The binder covers a patch of strands and loops that takes in the C-terminal tail of its target, the biotin carboxyl carrier protein subunit of acetyl-CoA carboxylase from Gammaproteobacteria.

Target sequence: MELDISTHVSGQIWKLEVSEGEMVSKEQIICIVECMKMEIPIVAAESGHLKCWHVSEQDSVIEGQSIGVLVKGV

The binder is an antibody Fv with a heavy chain (HC) and a light chain (LC).

Starting sequences: VH: QVQLVQSGAEVKKPGASVKVSCKVSGYTFGDYNLHWVRQAPGKGLEWMGGFLPKIGKTIYAQKFQGRVTMTEDTSTDTAYMELSSLRSEDTAVYYCATFYVDEDDDSRSVPWGRGTLVTVSS VL: QSALTQPPSASGSPGQSVTISCTGTSSDGGGLLSVSWYQQHPGKAPKLMIYEDSDRPSGVPDRFSGSKSGNTASLTVSGLQAEDEADYYCSSIGDNGKDLVFGTGTKVTVL

Computed backbone of the complex, before any changes:
């Protein structure tokens, strides 16, 4: 099953911590968004593999925006 | 019911290659990730790599990078693992396995293949 | 990259409990991630007993329980029965997210 990765804050993509195809575990930090000079982590909702990012580091994002896709299952 | 049916035992000489097959039945081949795990006699389990059909990628364990090739034939629902430059320490039972099911079956696993013994001897 | 550390053996009498530890070798601060436990009887393929640290697949008795704290995971087999005599392996996602790592294995004997 594919799951949408969304940011819960508006800001700028500071860091993409995982690359496409990498395994991730539930609650692992996968992306950091800079919001108001704060580094806000975005975590994996489920264990699985990162399919793709829709964004790059330095991109501006808004609250609720889809930033990537996670496929459940290791 | 999903089954993973593996090819038969093989005897190889050092330096040769072996190609083990794993036929999937009971589901569409692209529904689940497929992994290869080996076990030397009297030893533990060792992950070799896997095919991630929903991502369209194959990942290899770092230890086997450069020696292992994993391929798939979707017309026959069959996965293959080929290991080259065989050594005596590659003697093992080679398993194909699906660890994870889709969201509708999160609480279930698929039984592993029964294993394929590959013996590497002079 | 290195196998997860498990004790080589554990034993208990019927009806007792045994607990098997699984310890990561991460020197860089990563813990165990997405721990699974597998049971293997002689001559058979492994069978999944626990996944995602503590979840049981359908059909696995609730006397098998898993837990994890930091860099150590545990499998507890309570109400030990003769058929529980087997080898047990843990697994975790590796620190780099690219490998799956198995433990060294524990032989459980029912006395």
């Amino acid at each position: 099953m594919e799951l949408d990765i969304s940011t819960h804050v508006s800001g700028q993509i500071w860091k993409l911590e995982v690359s496409e195809g990498e395994m991730v575990s539930k609650e692992q930090i996968i992306c950091i968004v800079e919001c108001m000079k704060m580094e806000i982590p975005i975590v994996a909702a489920e264990s699985g593999h990162l399919k793709c990012w829709h964004v790059s580091e330095q991109d501006s994002v808004i609250e609720g925006q889809s930033i990537g896709v996670l496929v459940k299952g290791v | 019911q999903v089954q993973l049916v593996q090819s038969g035992a093989e005897v190889k000489k050092p330096g040769a290659s072996v190609k083990v097959s794993c036929k999937v039945s009971g589901y569409t081949f692209g529904d689940y990730n497929l992994h290869w795990v080996r076990q030397a006699p009297g030893k533990g389990l060792e992950w070799m790599g896997g095919f991630l059909p929903k991502i369209g990628k194959t990942i290899y364990a770092q230890k086997f990078q450069g020696r292992v090739t994993m391929t798939e034939d979707t017309s026959t629902d069959t996965a293959y693992m080929e290991l080259s430059s065989l050594r005596s320490e590659d003697t093992a039972v080679y398993y194909c396995a699906t660890f994870y099911v889709d969201e509708d079956d999160d609480s279930r696993s698929v039984p592993w293949g029964r294993g394929t013994l590959v013996t590497v001897s002079s | 990259q290195s196998a997860l550390t498990q004790p080589p053996s554990a034993s208990g009498s019927p009806g007792q409990s045994v607990t098997i530890s699984c310890t990561g070798t991460s020197s860089d601060g990563g813990g165990l991630l997405s721990v699974s436990w597998y049971q293997q009887h002689p001559g058979k393929a492994p069978k999944l007993m626990i996944y995602e640290d503590s979840d049981r697949p359908s059909g696995v008795p609730d006397r098998f329980s898993g837990s994890k704290s930091g860099n150590t995971a545990s499998l507890t087999v309570s109400g030990l029965q003769a058929e529980d005599e087997a080898d047990y392996y843990c697994s975790s996602i590796g620190d780099n997210g690219k490998d799956l790592v198995f433990g060294t294995g524990t032989k459980v004997t029912v006395l």

Numbering runs sequentially along each chain, and residues without an HC or LC label belong to the target. At the outset, HC loops lie against His49, Lys51, Val71 and the tail, while LC loops meet Glu22, Met23, Ser25 and Ser47. All structures and binding changes described here are computational predictions, not laboratory observations.

## Round 1: LC 98

LC Lys98→His replaces a CDR3 lysine that rests against Glu22. With this substitution, predicted binding holds about steady, and the starting design remains the reference, the best design so far. The variant cannot be placed reliably, so the histidine's contacts are unknown.

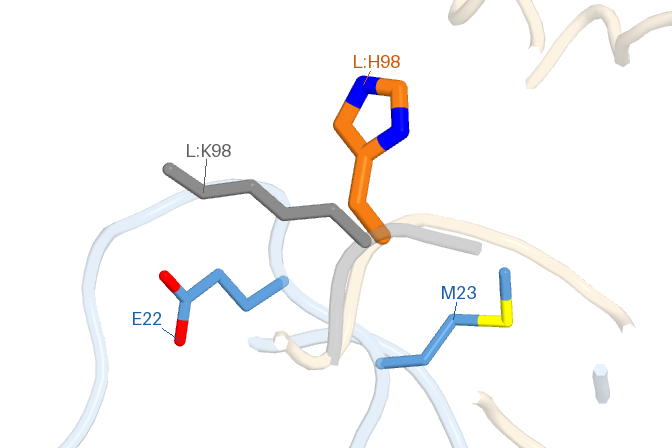
LC Lys98→His near Glu22 and Met23, with the old side chain gray, the new one orange and target residues blue. Dashes in these pictures mark polar contacts in a single prediction; the text goes by what most predictions agree on, which may be fewer bonds.

## Round 2: HC 103

HC Glu103→Asp shortens a CDR3 side chain that grazes Met1 and Lys72. Computed binding afterward is on par with that of the reference, which is retained. The aspartate makes no lasting contact, suggesting that the glutamate's reach adds little.

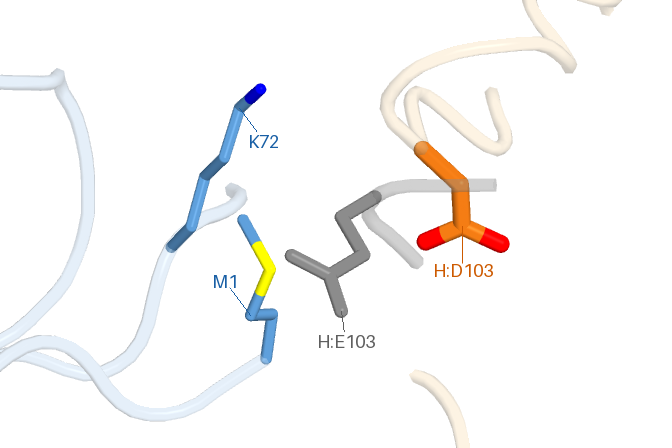
HC Glu103→Asp with target Met1 and Lys72.

## Round 3: LC 93, 97 and 99

LC Ile93→Val + LC Gly97→Lys + LC Asp99→Leu reworks CDR3. The isoleucine lies against Met23 and Ser25, the glycine shares a backbone hydrogen bond with Met23, and the aspartate brushes that same methionine. The combination counts as a predicted loss and is set aside. No dependable bound structure emerges to show which substitution is responsible.

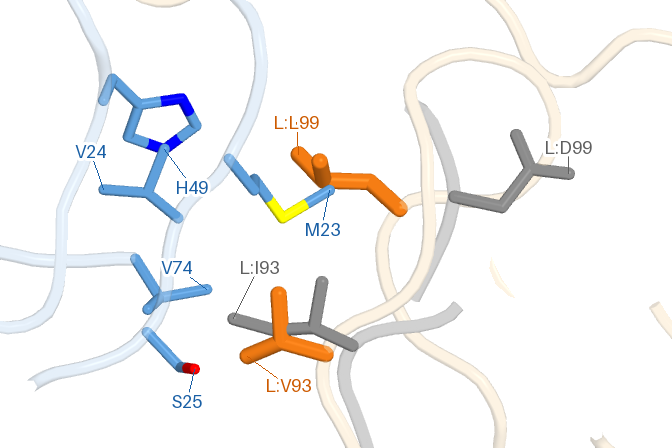
LC Ile93→Val + LC Asp99→Leu, overlaid on the earlier pose near Met23, Ser25 and His49.

## Round 4: LC 33

LC Leu33→Lys changes a CDR1 residue that leans on Ser25. The takeaway is that predicted binding improves, and this variant becomes the reference. The lysine still meets Ser25, although LC Ile93 no longer does. Lysine plausibly suits this polar loop because its carbon stem can pack while its charged tip stays hydrated.

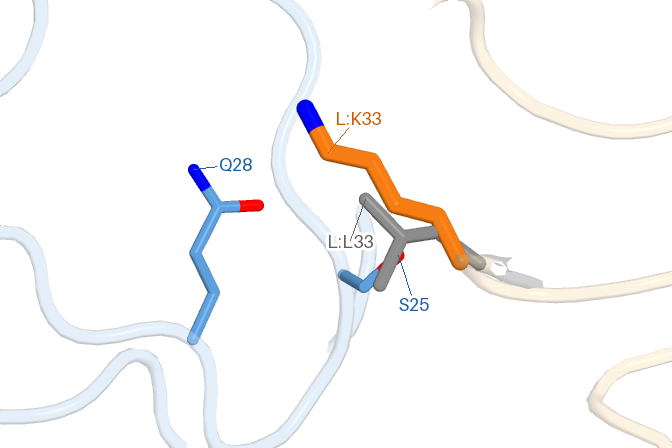
LC Leu33→Lys beside Ser25 and Gln28.

## Round 5: HC 55, LC 33 and 99

HC Ile55→Arg + LC Lys33→Ala + LC Asp99→Pro involves both chains. The CDR2 isoleucine covers His49, Lys51 and Val71, the lysine touches Ser25, and the aspartate skims Met23. Taken as a whole, the variant is expected to bind far less tightly than the reference and is dropped. Its placement is uncertain. A positive charge near Lys51, lost packing and a proline-constrained loop are all possible causes.

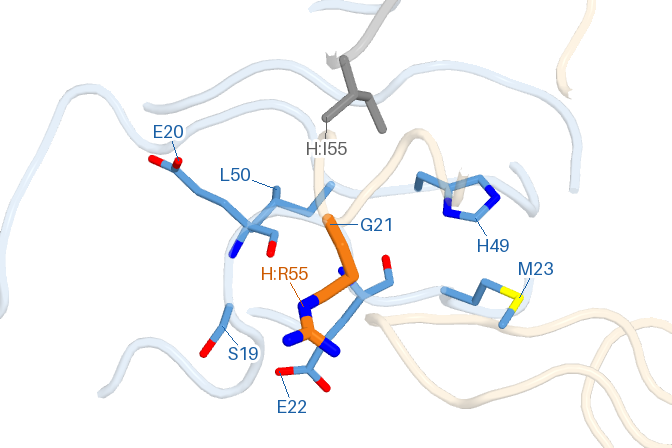
HC Ile55→Arg, superimposed on the earlier pose near Glu20, Gly21 and His49.

## Round 6: LC 99

LC Asp99→Leu now appears alone, at the fringe of Met23. With this substitution, modelled binding weakens, and the aspartate stays. Leucine makes the same marginal contact, but other interactions shift. HC Glu103 takes over a salt bridge to Lys72 from HC Asp102 and nears the like-charged Glu46. LC Ile93 regains Ser25, while LC Ser34 loses a hydrogen bond there and LC Lys98 leaves Glu22. The cost seems indirect and may also contribute to round 3.

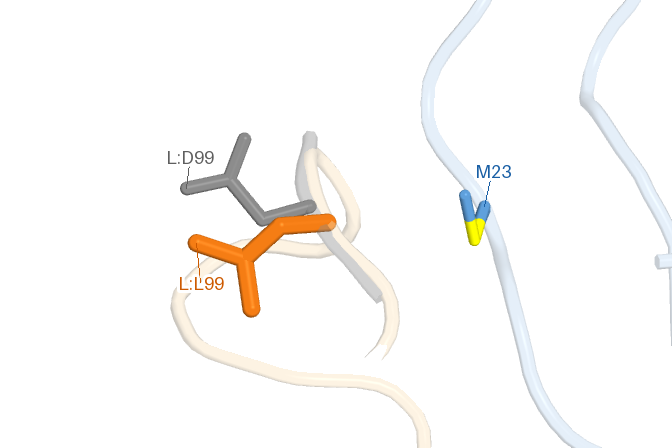
LC Asp99→Leu next to Met23.

## Round 7: HC 99 and LC 93

HC Phe99→Tyr + LC Ile93→Tyr alters both CDR3 loops. The phenylalanine has no stable target contact, and the isoleucine sits on Met23. Predicted binding after the pair is better than that of the reference, so both are carried forward.

HC Tyr99 packs against Gly73 and Val74, while LC Tyr93 spans Met23, His49 and Val74 and hydrogen-bonds to His49. The binder shifts, bringing HC Val101 onto Met1 and drawing LC Lys33 and LC Ser34 off Ser25. HC Asp106, now near Glu46, replaces HC Asp102 as the salt-bridge partner of Lys72. Fuller coverage of the tail may explain the gain, though neither tyrosine can be credited alone.

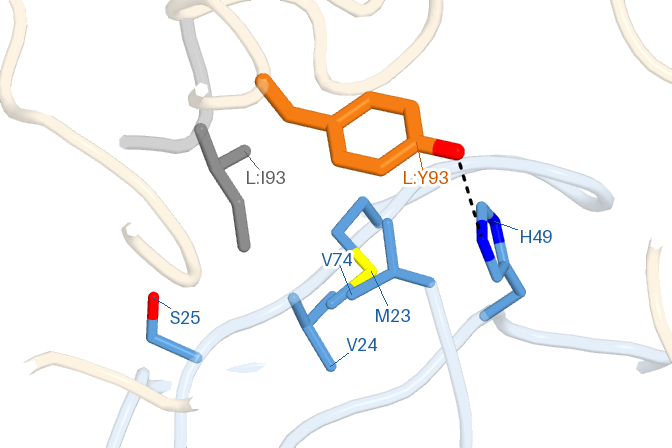
LC Ile93→Tyr among Met23, His49 and Val74.

## Round 8: HC 52 and 108

HC Leu52→Gly + HC Arg108→Ala strips back a CDR2 leucine lying on His49 and a CDR3 arginine close to the like-charged Lys72. The pair ranks as a heavy loss in predicted binding and is discarded. The bound geometry is unresolved, although glycine has no side chain to replace the leucine's packing.

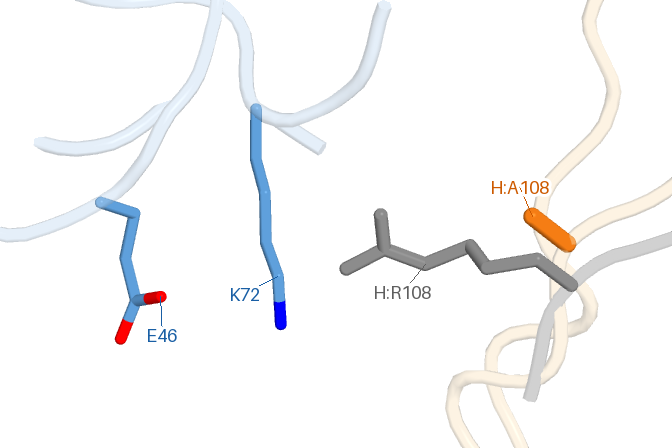
HC Arg108→Ala with Glu46 and Lys72.

## Round 9: HC 108

HC Arg108→Leu removes only the positive side chain near Lys72. The upshot is that computed binding deteriorates sharply, and the arginine is kept. The variant has no trustworthy pose, and the known contacts do not explain the result. Arginine might support its acidic loop or balance the charge of Glu46.

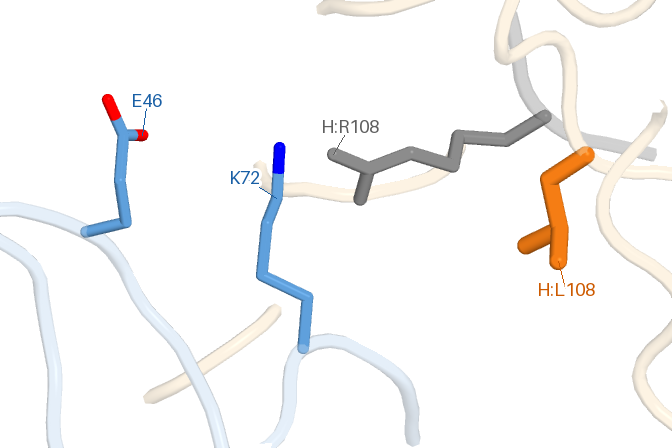
HC Arg108→Leu with Glu46 and Lys72.

## Round 10: HC 99 and 106

HC Tyr99→Leu + HC Asp106→Arg replaces the ring on Gly73 and Val74 and reverses the charge paired with Lys72. Taken together, these substitutions are predicted to leave binding far weaker than in the reference, and neither is kept. Leucine only grazes Val74, and arginine finds no steady partner. HC Tyr100 reaches Gly73 and HC Glu103 pairs with Lys72, apparently without making up for the lost interactions.

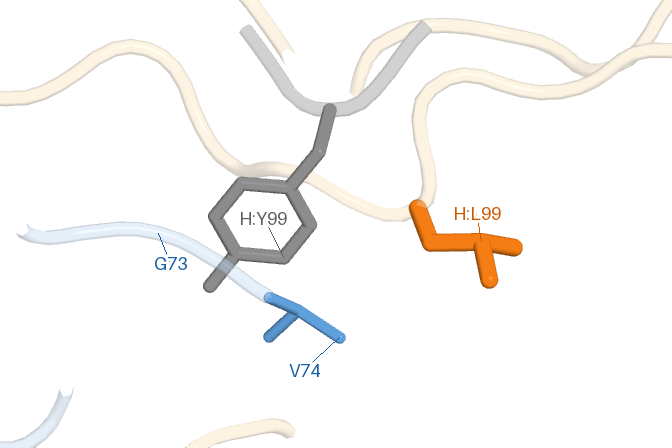
HC Tyr99→Leu at Gly73 and Val74.

## Round 11: HC 52

HC Leu52→His puts a polar ring in place of the leucine on His49. With this substitution, predicted binding weakens greatly, and the reference stands. The new histidine scarcely meets His49, HC Ile55 leaves Val71, and LC Glu52 loses its hydrogen bond to Ser47. A nonpolar fit here seems to help seat both chains, consistent with round 8.

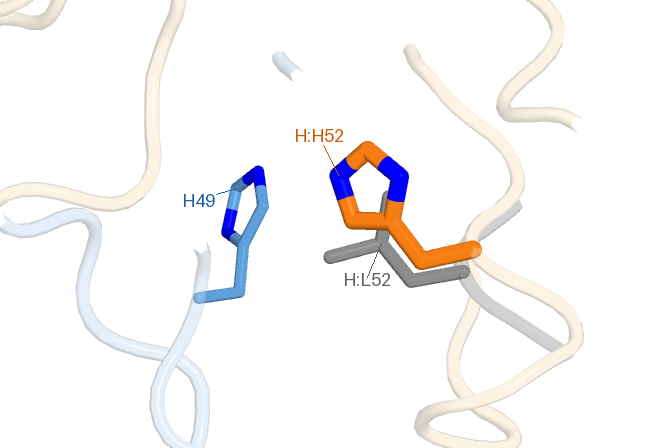
HC Leu52→His opposite target His49.

## Round 12: LC 34

LC Ser34→Leu enlarges a CDR1 residue in faint contact with Met23, Ser25 and Val74. Modelled binding afterward is worse than that of the reference, which is unchanged. Leucine packs against Met23 and Ser47, and LC Lys33 bonds to the Met23 backbone. However, LC Glu52 again loses its hydrogen bond to Ser47, which may outweigh those additions.

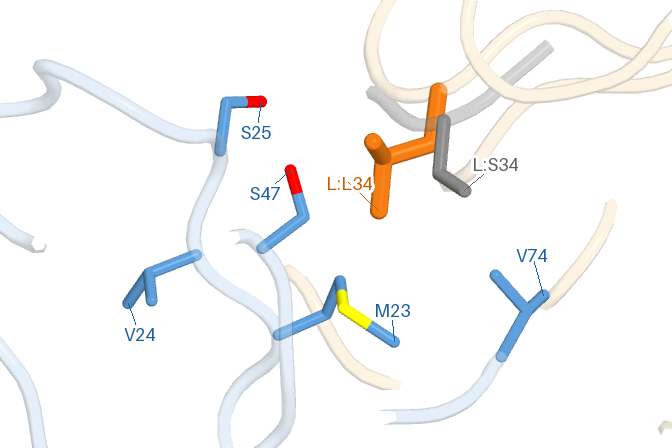
LC Ser34→Leu near Met23, Ser25 and Ser47.

## Round 13: LC 52

LC Glu52→Asn changes the CDR2 residue that hydrogen-bonds to Ser47. This counts as a large predicted loss, so the glutamate remains. The variant cannot be positioned with confidence, but a shorter, neutral side chain is probably a poorer partner for the serine hydroxyl.

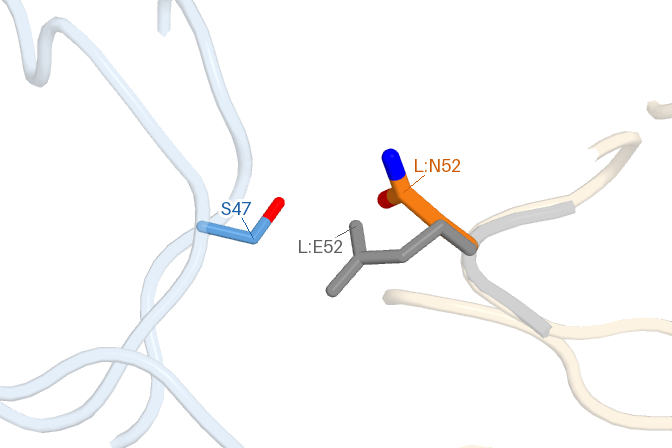
LC Glu52→Asn, laid over the earlier pose beside Ser47.

## Round 14: LC 34, 93 and 97

LC Ser34→Leu + LC Tyr93→Ile + LC Gly97→Asn changes the surroundings of Met23. The serine touches it lightly, the tyrosine covers it along with His49 and Val74, and the glycine bonds to its backbone. The takeaway is that predicted binding improves greatly, making this the new reference.

LC Leu34 lies against Met23, Ser25 and Ser47, and LC Ile93 against Met23. LC Asn97 keeps the backbone bond and adds contact with Glu22. LC Lys33 engages Val24 and the Met23 backbone, and HC Lys54 gains a backbone hydrogen bond with Lys51. Unlike in round 12, LC Glu52 keeps hold of Ser47. The smaller LC Ile93 may make room for the leucine, but its effect cannot be separated from that of LC Asn97.

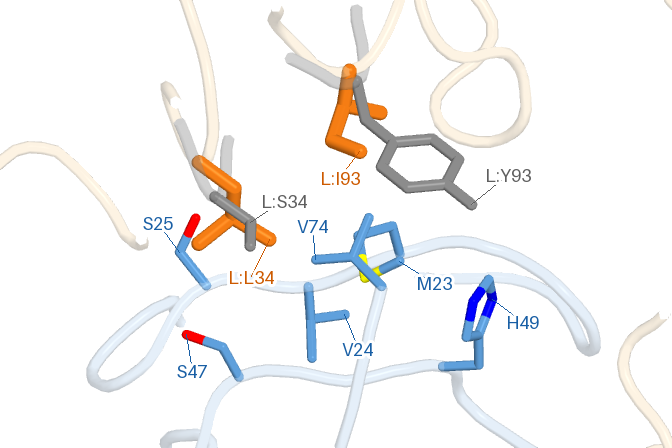
LC Ser34→Leu + LC Tyr93→Ile around Met23, Ser25, Ser47 and His49.

## Round 15: LC 34

LC Leu34→Arg introduces a charge where leucine contacts Met23, Ser25 and Ser47. Taken alone, it is expected to bind far less tightly than the reference and is not adopted. Arginine hydrogen-bonds to the backbones of Val24, Gly48 and Gly73 but gives up Met23, and LC Lys33 loses Met23, Val24 and Gln28. The new bonds probably cannot repay these losses and the cost of partly burying a charge.

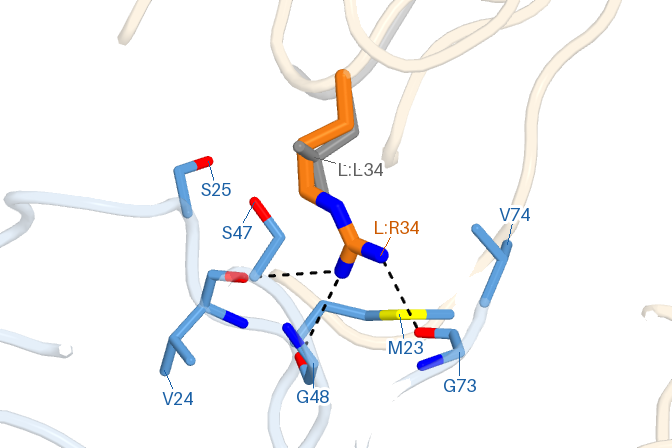
LC Leu34→Arg amid Met23, Val24, Ser47, Gly48 and Gly73.

## Round 16: HC 106 and 108, LC 93

HC Asp106→Ile + HC Arg108→Gly + LC Ile93→Leu replaces the salt-bridge partner of Lys72, the arginine near it and an isoleucine on Met23. With these substitutions, computed binding falls steeply, and the reference is retained. LC Leu93 still meets Met23, but neither new HC residue holds a contact. HC Tyr99 also leaves Gly73, and LC Lys33 releases Met23 and Val24. Losing the charged pair is a likely cause, in line with rounds 9 and 10.

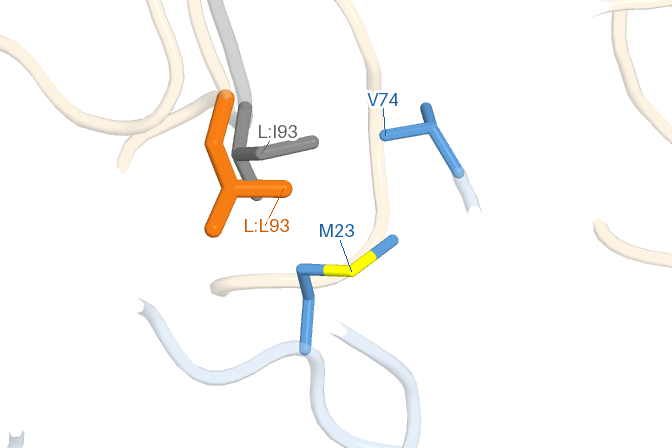
LC Ile93→Leu with Met23 and Val74.

## What the predictions favor

The best design overall comes from round 14 and is predicted to bind far better than the start, with a confidently modelled interface. It carries HC Phe99→Tyr + LC Leu33→Lys + LC Ser34→Leu + LC Gly97→Asn.

Final sequences: VH: QVQLVQSGAEVKKPGASVKVSCKVSGYTFGDYNLHWVRQAPGKGLEWMGGFLPKIGKTIYAQKFQGRVTMTEDTSTDTAYMELSSLRSEDTAVYYCATYYVDEDDDSRSVPWGRGTLVTVSS VL: QSALTQPPSASGSPGQSVTISCTGTSSDGGGLKLVSWYQQHPGKAPKLMIYEDSDRPSGVPDRFSGSKSGNTASLTVSGLQAEDEADYYCSSIGDNNKDLVFGTGTKVTVL

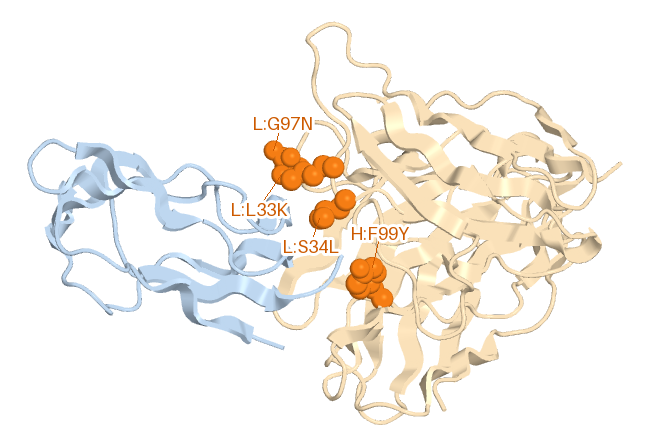
The final complex, with the target pale blue, the binder pale orange and side chains that differ from the start as orange spheres.

The predictions favor aliphatic packing around Met23, supplied by LC Leu34 and LC Ile93, with LC Lys33 and LC Asn97 bonding to its backbone. The leucine depends on its neighbors, faring worse than serine alongside LC Tyr93 and LC Gly97. Around His49 and Val71, the favored partners are the nonpolar HC Leu52 and HC Ile55. The tail takes an aromatic ring at HC 99 and hydrogen bonds from HC Asn33 and HC His35. Acidic side chains complete the interface, with LC Glu52 on Ser47 and HC Asp106 on Lys72.

The same predictions argue against histidine at HC 52, asparagine at LC 52 and arginine at LC 34, despite the arginine's added hydrogen bonds. They also favor keeping HC Arg108 and LC Asp99, whose direct contacts look unhelpful or marginal but whose replacement by leucine weakens modelled binding.